# A helical minibinder against an archaeal PadR regulator

The starting design is a 63-residue minibinder that lays its second and third helices against the target, a PadR family transcriptional regulator from Archaea.

Target sequence: MPIERLKKKTREELLWPYLLKLLLIEPAYAYELRKKVNENFGWKPPLTTSYTVLYRLERKEYITGTWEKEKGRPRKYYQITDKGEDLLKEGRSYFKDLQEKLFEDLDQLI

Starting binder sequence: SSGIKAIIKSIVKELGKINPEAAESLRVALSDLEEEGVDEEEALKVAEDFVEVAIEEEAEEEE

Structure prediction before any mutation:
């Protein structure tokens, strides 16, 4: 079904904007982010995707991670960078343009 | 099973030989998953996917 495929493509297969948005609001531990996506956006990412996306974002310097101990366990604590903020702004511009071109005049045409 | 845990440990060790930073990131991820009570089979999938991503990132950098 095309709409269900669209949802998958814009959620679990496009996780990075959700993570950058959450980290723009406040720094967070990696283990908190799946729950925060669910609380703020109404869907829960797969476990595997969350950690691999965070790894890629950190490698490309869109976020920085620091190792910290919390309750005796090693935790990874993330903050968004200026580069990550710029990426999120670029994503916003792309989706705004796409929404305008695809959908803004839909009611006028149907 | 204890067999799946041994495979995961081997994956982390082998990854550490070629990409120590990725192996450390994977160790942290696995620690988080253990705290959340994720089963061994799902943790193995995470480890396997992480290795694949790390290899892809290395290949892109060598281009």
């Amino acid at each position: 079904m095309p709409i269900e495929r669209l949802k998958k493509k814009t959620r679990e297969e496009l996780l990075w904007p959700y993570l950058l948005k959450l980290l723009l609001i406040e720094p967070a531990y990696a283990y908190e982010l799946r729950k925060k996506v669910n609380e703020n956006f109404g869907w829960k990412p797969p476990l595997t995707t969350s950690y691999t996306v965070l790894y890629r974002l950190e490698r490309k310097e869109y976020i920085t991670g620091t190792w910290e101990k919390e309750k005796g366990r090693p935790r990874k604590y993330y903050q968004i960078t200026d580069k990550g903020e710029d990426l999120l702004k670029e994503g916003r511009s792309y989706f705004k343009d796409l929404q305008e071109k695809l959908f803004e005049d839909l009611d006028q045409l149907i | 099973s204890s067999g799946i845990k041994a495979i995961i440990k081997s994956i982390v060790k082998e990854l550490g030989k070629i990409n120590p930073e990725a192996a450390e990131s994977l160790r942290v991820a696995l620690s988080d998953l253990e705290e959340e009570g994720v089963d061994e089979e799902e943790a193995l999938k995470v480890a396997e996917d992480f290795v694949e991503v790390a290899i892809e990132e290395e290949a892109e950098e060598e281009e």

Binder helix 2 lies across the target's Tyr51 and Tyr55 and reaches a strand region bearing Arg73, Arg75 and Lys76. Helix 3 follows a target helix from Leu47 onward, ending with glutamates that pair with the target's Arg56, Arg59 and Lys60. All structures and binding effects described here are computed predictions, not measurements made in a laboratory. Each step changes the binder, starting from the best design so far.

## The face of helix 2

Step 1 makes the substitution Ser25→Tyr, and predicted binding is essentially unchanged. The serine only grazes the target's Tyr55 and Lys76. The tyrosine rests against target Tyr55 and hydrogen-bonds to its backbone and to target Tyr78. These added contacts bring no clear benefit, so the starting design stays.

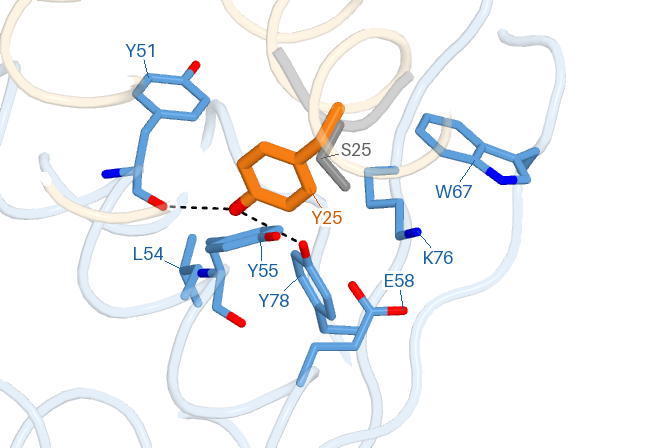
Ser25→Tyr near target Tyr55, Lys76 and Tyr78, with the old side chain in gray, the new one in orange and target residues in blue. Throughout, dashed lines are the polar contacts of just the one model drawn; the discussion ignores those that don't recur across predictions.

In step 2, Leu33→Met scores about level with the starting design. Both side chains lean on the target's Leu47, so one hydrophobic group appears to stand in for the other. Leucine is kept.

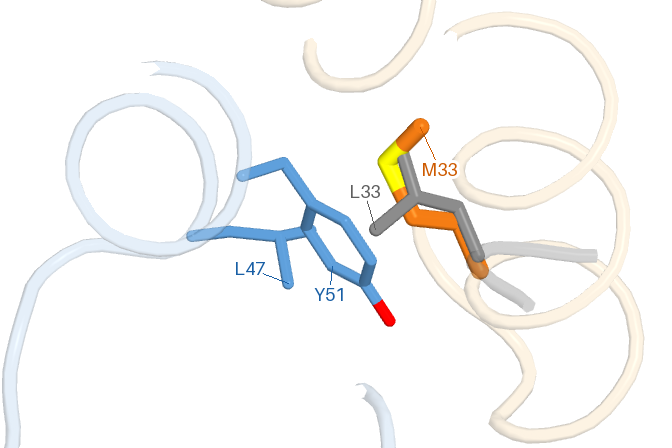
Leu33→Met beside target Leu47 and Tyr51.

Step 3 combines Ser31→Ala with Asp32→Glu, and predicted affinity increases. Alanine gives up the serine's hydrogen bonds to target Arg73. Glu32 keeps the aspartate's hydrogen bond to target Tyr51 and salt bridge to Arg75, while adding contact with target Tyr29 and a hydrogen bond to the backbone of target Tyr31. Binder Leu33 also settles against target Tyr31 and Tyr51. The longer acid may fit this site better, though neither substitution is tested alone. Both are carried forward.

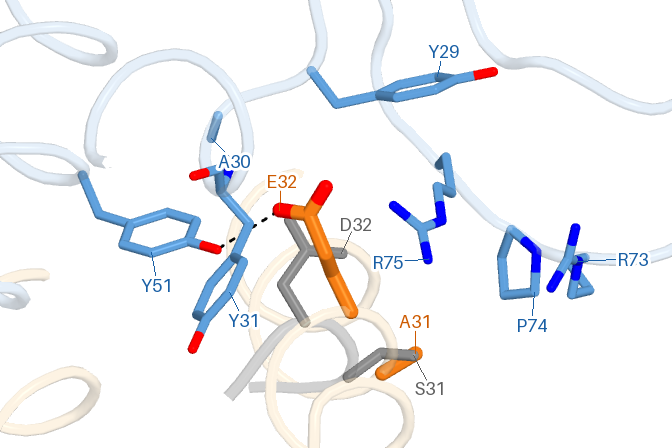
Asp32→Glu and Ser31→Ala among target Tyr29, Tyr31, Tyr51, Arg73 and Arg75.

## Where helices 2 and 3 meet the target's aromatic residues

With Val28→Asn and Asp49→Ala, step 4 scores far below the best design so far. In helix 2, valine lies against the target's Trp67, Pro74, Arg75 and Lys76, of which asparagine retains only Trp67. In helix 3, alanine cannot make the aspartate's hydrogen bond to target Thr48. Either loss could matter, and the pair is dropped.

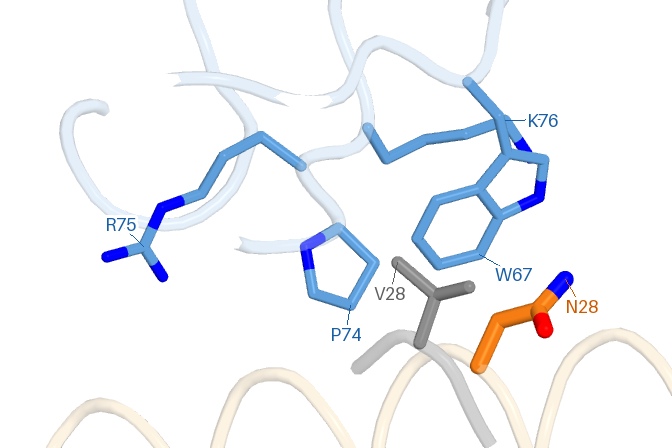
Val28→Asn beside target Trp67, Pro74, Arg75 and Lys76.

Step 5 tries Ser25→Ile with Ala54→Lys, and predicted binding is sharply reduced. Isoleucine trades a hydrogen bond to target Lys76 for contact with target Tyr55 and Trp67. In helix 3, an alanine that sits against target Tyr55 becomes a lysine near target Arg59. Repulsion between those positive charges is a plausible cause, although binder Glu36 also loses its hold on target Tyr31 and Arg75. Neither substitution is kept.

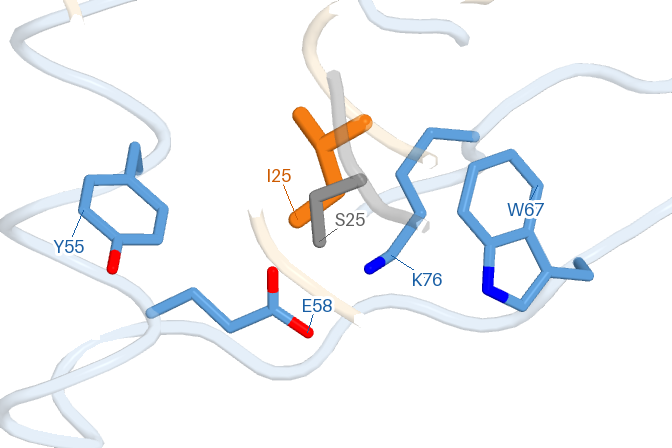
Ser25→Ile near target Tyr55, Glu58, Trp67 and Lys76.

Step 6, Glu36→Asp with Phe50→Tyr, underperforms in silico. Glu36 in helix 2 touches target Tyr31 and pairs with Arg75, whereas the shorter aspartate finds no lasting partner. Tyr50 in helix 3 keeps the phenylalanine's contact with target Tyr55 and adds Tyr51. Lost reach or the added hydroxyl could be responsible, and both substitutions are set aside.

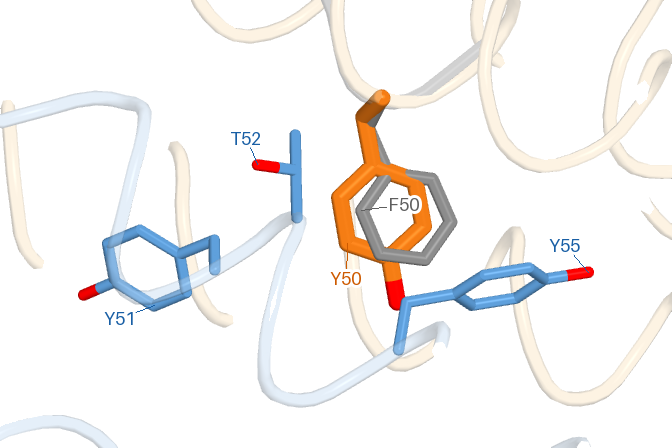
Phe50→Tyr next to target Tyr51, Thr52 and Tyr55.

In step 7, Ser25→Val and Val28→Asn together outperform the best design so far in silico. Val25 replaces the serine's hydrogen bond to target Lys76 with nonpolar contact. Asn28 again loses much of the valine's packing, but holds on to target Trp67 and this time hydrogen-bonds to Arg73. Since the same asparagine appears in step 4, that decline may reflect the removal of binder Asp49 or a dependence on the neighbor at position 25. Both substitutions are adopted.

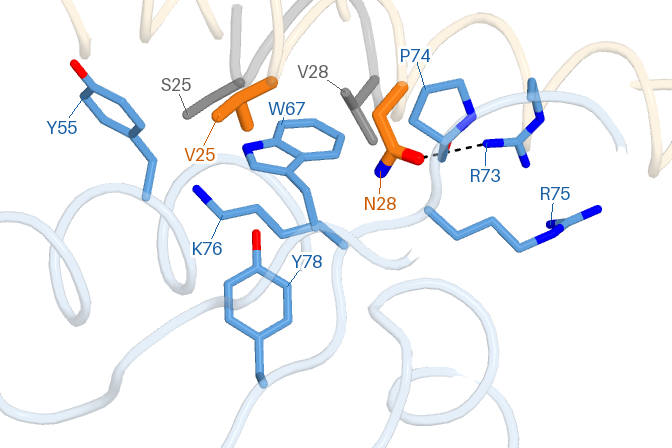
Val28→Asn and Ser25→Val near target Tyr55, Trp67, Arg73 and Lys76.

## The binder's acidic side chains

Step 8 introduces Glu32→Arg and Glu57→Asp, and predicted affinity decreases steeply. Before the change, Glu32 hydrogen-bonds to target Tyr31 and Tyr51, and Glu57 in helix 3 pairs with target Arg56 and Lys60. Afterward the binder cannot be placed reliably, so no new contacts can be read. An arginine near the target's own Arg73 and Arg75 is a reasonable suspect, but an unproven one. The pair is discarded.

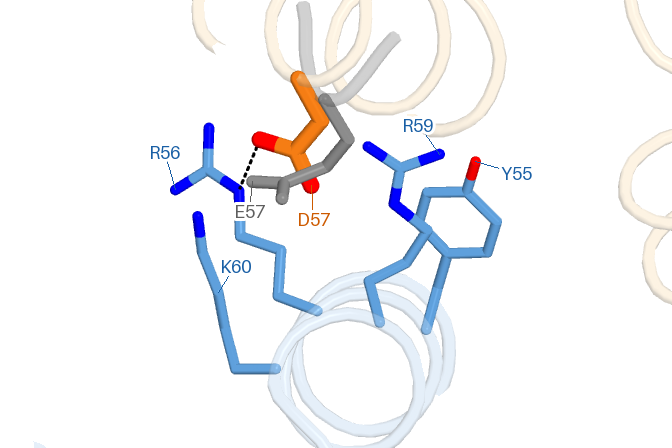
Glu57→Asp with target Tyr55, Arg56, Arg59 and Lys60.

Glu35→Thr and Glu42→Gln, in step 9, score below the best design so far. Glu35 in helix 2 forms salt bridges with target Arg73 and Arg75, while the short, neutral threonine merely brushes Arg73. Gln42 in helix 3 largely loses the glutamate's contact with target Leu47. Removing negative charge opposite a basic surface probably contributes, and both glutamates stay.

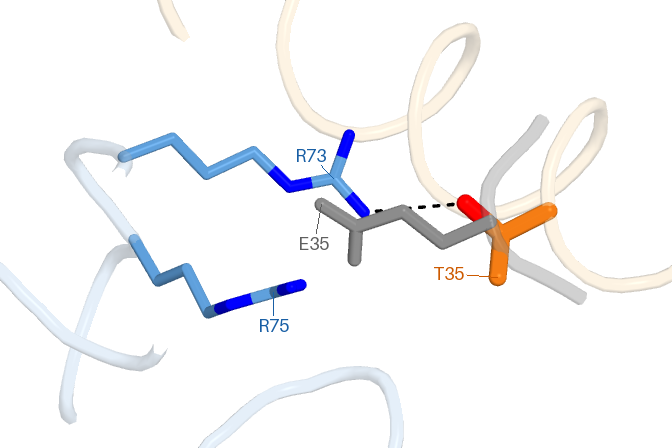
Glu35→Thr opposite target Arg73 and Arg75.

Step 10 makes Glu57→Arg, which leaves predicted binding about the same. The glutamate lies along target Tyr55, Arg56 and Arg59 and forms salt bridges to Arg56 and Lys60. The arginine has no persistent target contact, and binder Glu60 loses its bridge to target Lys60 as well. A new hydrogen bond from the backbone of binder Val53 to target Arg59 may compensate, or these salt bridges may contribute little. Glu57 remains.

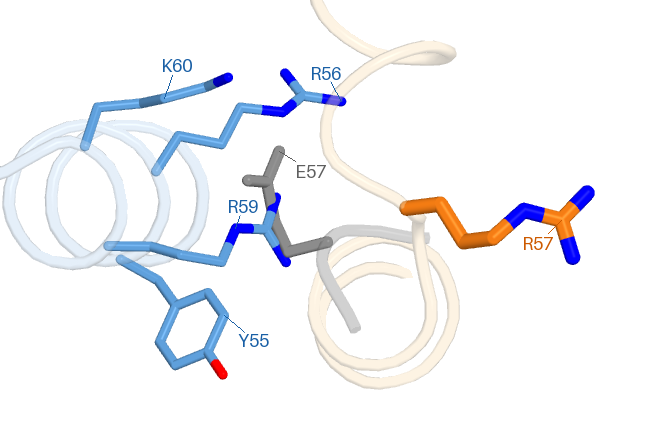
Glu57→Arg near target Tyr55, Arg56, Arg59 and Lys60.

Step 11 pairs Ala22→Pro with Glu32→Tyr and underperforms heavily in silico. Proline keeps the alanine's contact with target Tyr55, though its ring may strain helix 2. Tyr32 rests against target Tyr31 and Arg75 but lacks the glutamate's hydrogen bonds to Tyr31 and Tyr51, and binder Asn28 lets go of target Arg73. The effects cannot be separated, and neither substitution is retained.

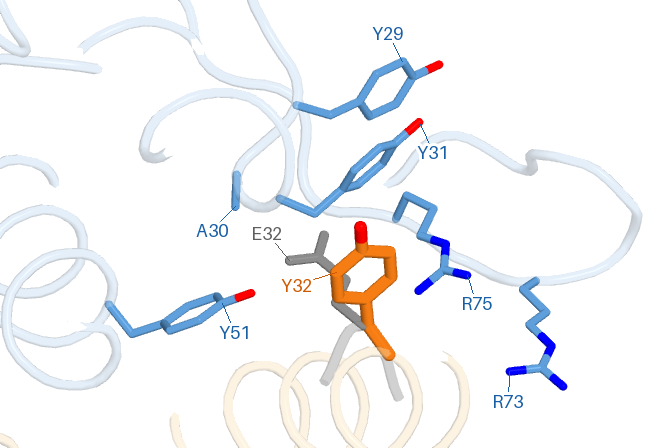
Glu32→Tyr among target Tyr29, Tyr31, Tyr51, Arg73 and Arg75.

With Glu21→Tyr in step 12, predicted affinity increases greatly. Near the start of helix 2, the glutamate forms a salt bridge with target Arg59. The tyrosine instead lies against target Glu58 and hydrogen-bonds to both Glu58 and Lys76. A neutral ring whose hydroxyl can donate and accept hydrogen bonds seems to suit this mixed-charge site better than an acid does. The gain comes even though binder Glu32 loses its hydrogen bond to the backbone of target Tyr31. Tyr21 joins the best design so far.

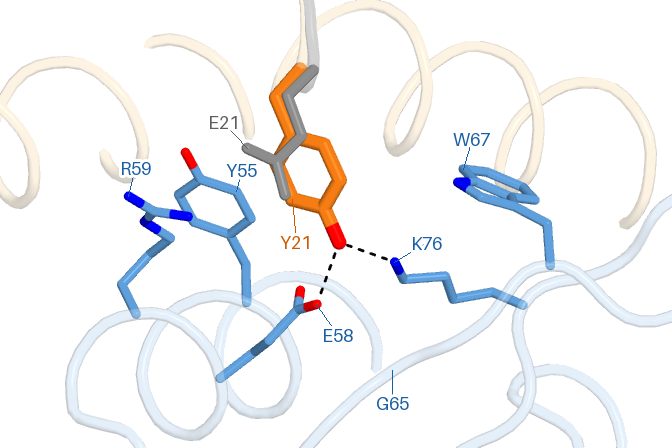
Glu21→Tyr near target Glu58, Arg59, Trp67 and Lys76.

In step 13, Glu60→Trp scores far below that design. The glutamate, near the end of helix 3, pairs with target Lys60, while the bulky tryptophan finds nothing to settle against. The same salt bridge disappears in step 10 without a penalty, so its loss does not fully explain this drop. Glu60 is kept.

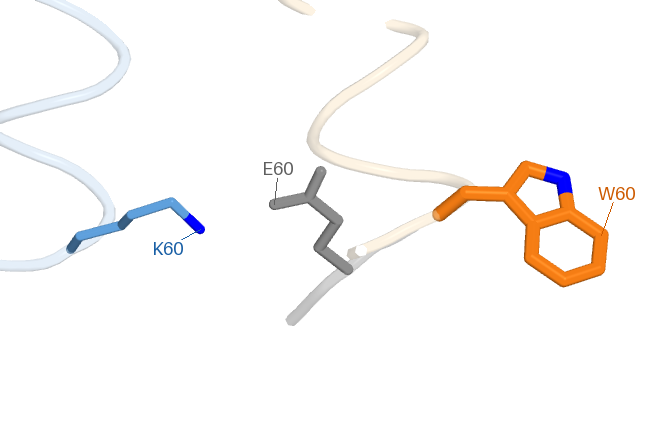
Glu60→Trp beside target Lys60.

Step 14 makes Glu35→Leu, and predicted binding is reduced. Leucine only skims target Arg73 and cannot replace the salt bridges to Arg73 and Arg75. Made alone, this substitution supports the inference from step 9 that a negative charge is useful here, and the glutamate stays.

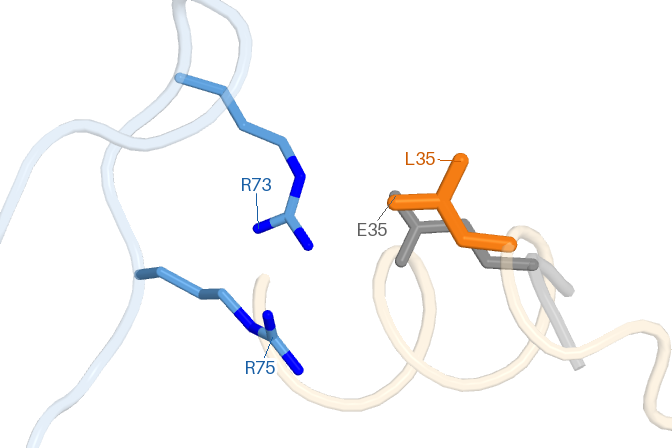
Glu35→Leu opposite target Arg73 and Arg75.

## The middle of helix 2 and the ends of helix 3

Predicted affinity decreases sharply in step 15, with Val25→Arg. Valine sits in light contact with the target's Tyr55, Trp67, Lys76 and Tyr78. With arginine, no dependable binding arrangement emerges. Size alone is an unlikely explanation, since tyrosine is tolerated in step 1, so a positive charge beside target Lys76 may be the problem. Val25 remains.

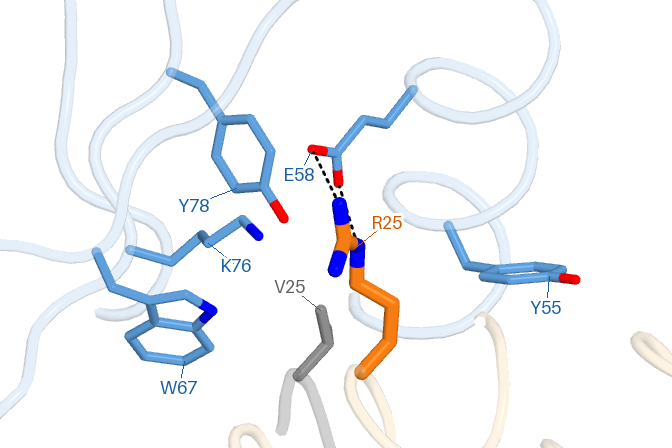
Val25→Arg among target Tyr55, Glu58, Trp67, Lys76 and Tyr78.

Step 16 brings Leu33→Tyr and Glu35→Ala, which score far below the best design so far. Tyr33 keeps the leucine's contact with target Tyr51 and reaches target Leu47, hydrogen-bonding to its backbone. Ala35 is out of touch with the target. Binder Glu32 takes over the salt bridges to target Arg73 and Arg75 but loses its hydrogen bond to Tyr51. Removing Glu35 probably accounts for part of the decline, and the tyrosine may add to it. Both are dropped.

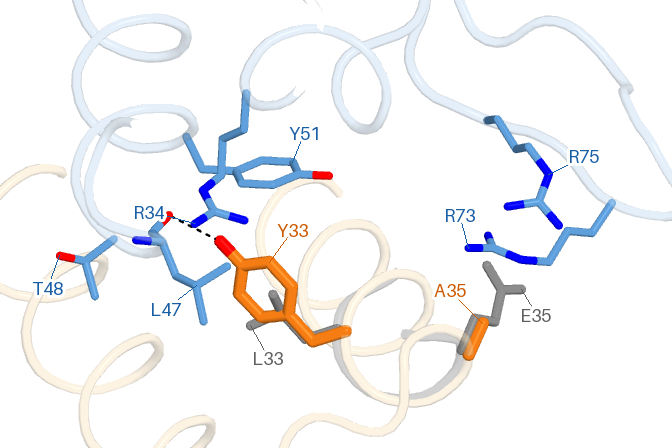
Leu33→Tyr and Glu35→Ala with target Leu47, Tyr51, Arg73 and Arg75.

In step 17, Glu42→Pro with Glu57→Asp underperforms in silico. Proline keeps little of the glutamate's contact with target Leu47. Asp57 still touches target Tyr55 and Arg59, and now pairs with Arg59 in place of Arg56 and Lys60. Position 57 tolerates even a charge reversal in step 10, which points tentatively to position 42. Neither substitution is kept.

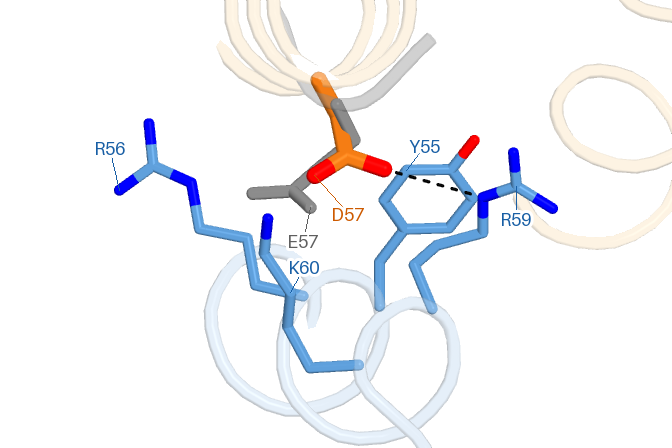
Glu57→Asp near target Tyr55, Arg56, Arg59 and Lys60.

## The whole interface

The best design overall is the one from step 12, carrying Glu21→Tyr, Ser25→Val, Val28→Asn, Ser31→Ala and Asp32→Glu, all in helix 2. It scores far above the starting design, and its interface is predicted with confidence.

Final binder sequence: SSGIKAIIKSIVKELGKINPYAAEVLRNALAELEEEGVDEEEALKVAEDFVEVAIEEEAEEEE

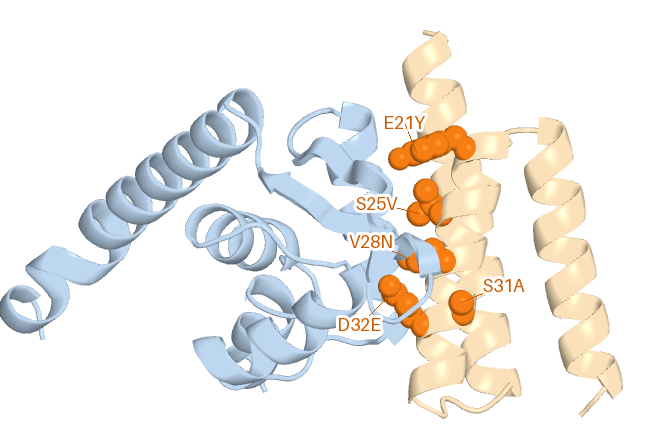
The final complex, with the target in pale blue, the binder in pale orange and side chains that differ from the start as orange spheres.

The predictions favor a binder that covers the target's exposed tyrosines with nonpolar side chains and meets its basic residues with acids. Binder Ala29 and Leu33 cover target Tyr51, while Ala22, Phe50 and Ala54 cover Tyr55. Binder Val38 and Glu42 lie against target Leu47, Val46 against Thr48, and Val53 against Thr52 and Arg56.

The clearest single preferences are for tyrosine at binder position 21, linking target Glu58 and Lys76, and glutamate at 35, facing target Arg73 and Arg75. Glutamate at 32, hydrogen-bonded to target Tyr51, and the pairing of Val25 with Asn28 near target Trp67 are also favored, though that evidence comes from combined substitutions. Glutamates at binder positions 56, 57, 60 and 61 complement target Arg56, Arg59 and Lys60, with position 57 appearing tolerant of change.

The predictions argue against arginine at binder position 25, tryptophan at 60 and loss of the acid at 35. Less directly, they discourage positive charge at 32 or 54, proline at 22 or 42, and removal of Asp49. Extra contacts alone are a poor guide: tyrosine adds hydrogen bonds at both 21 and 25, yet predicted binding improves only at 21.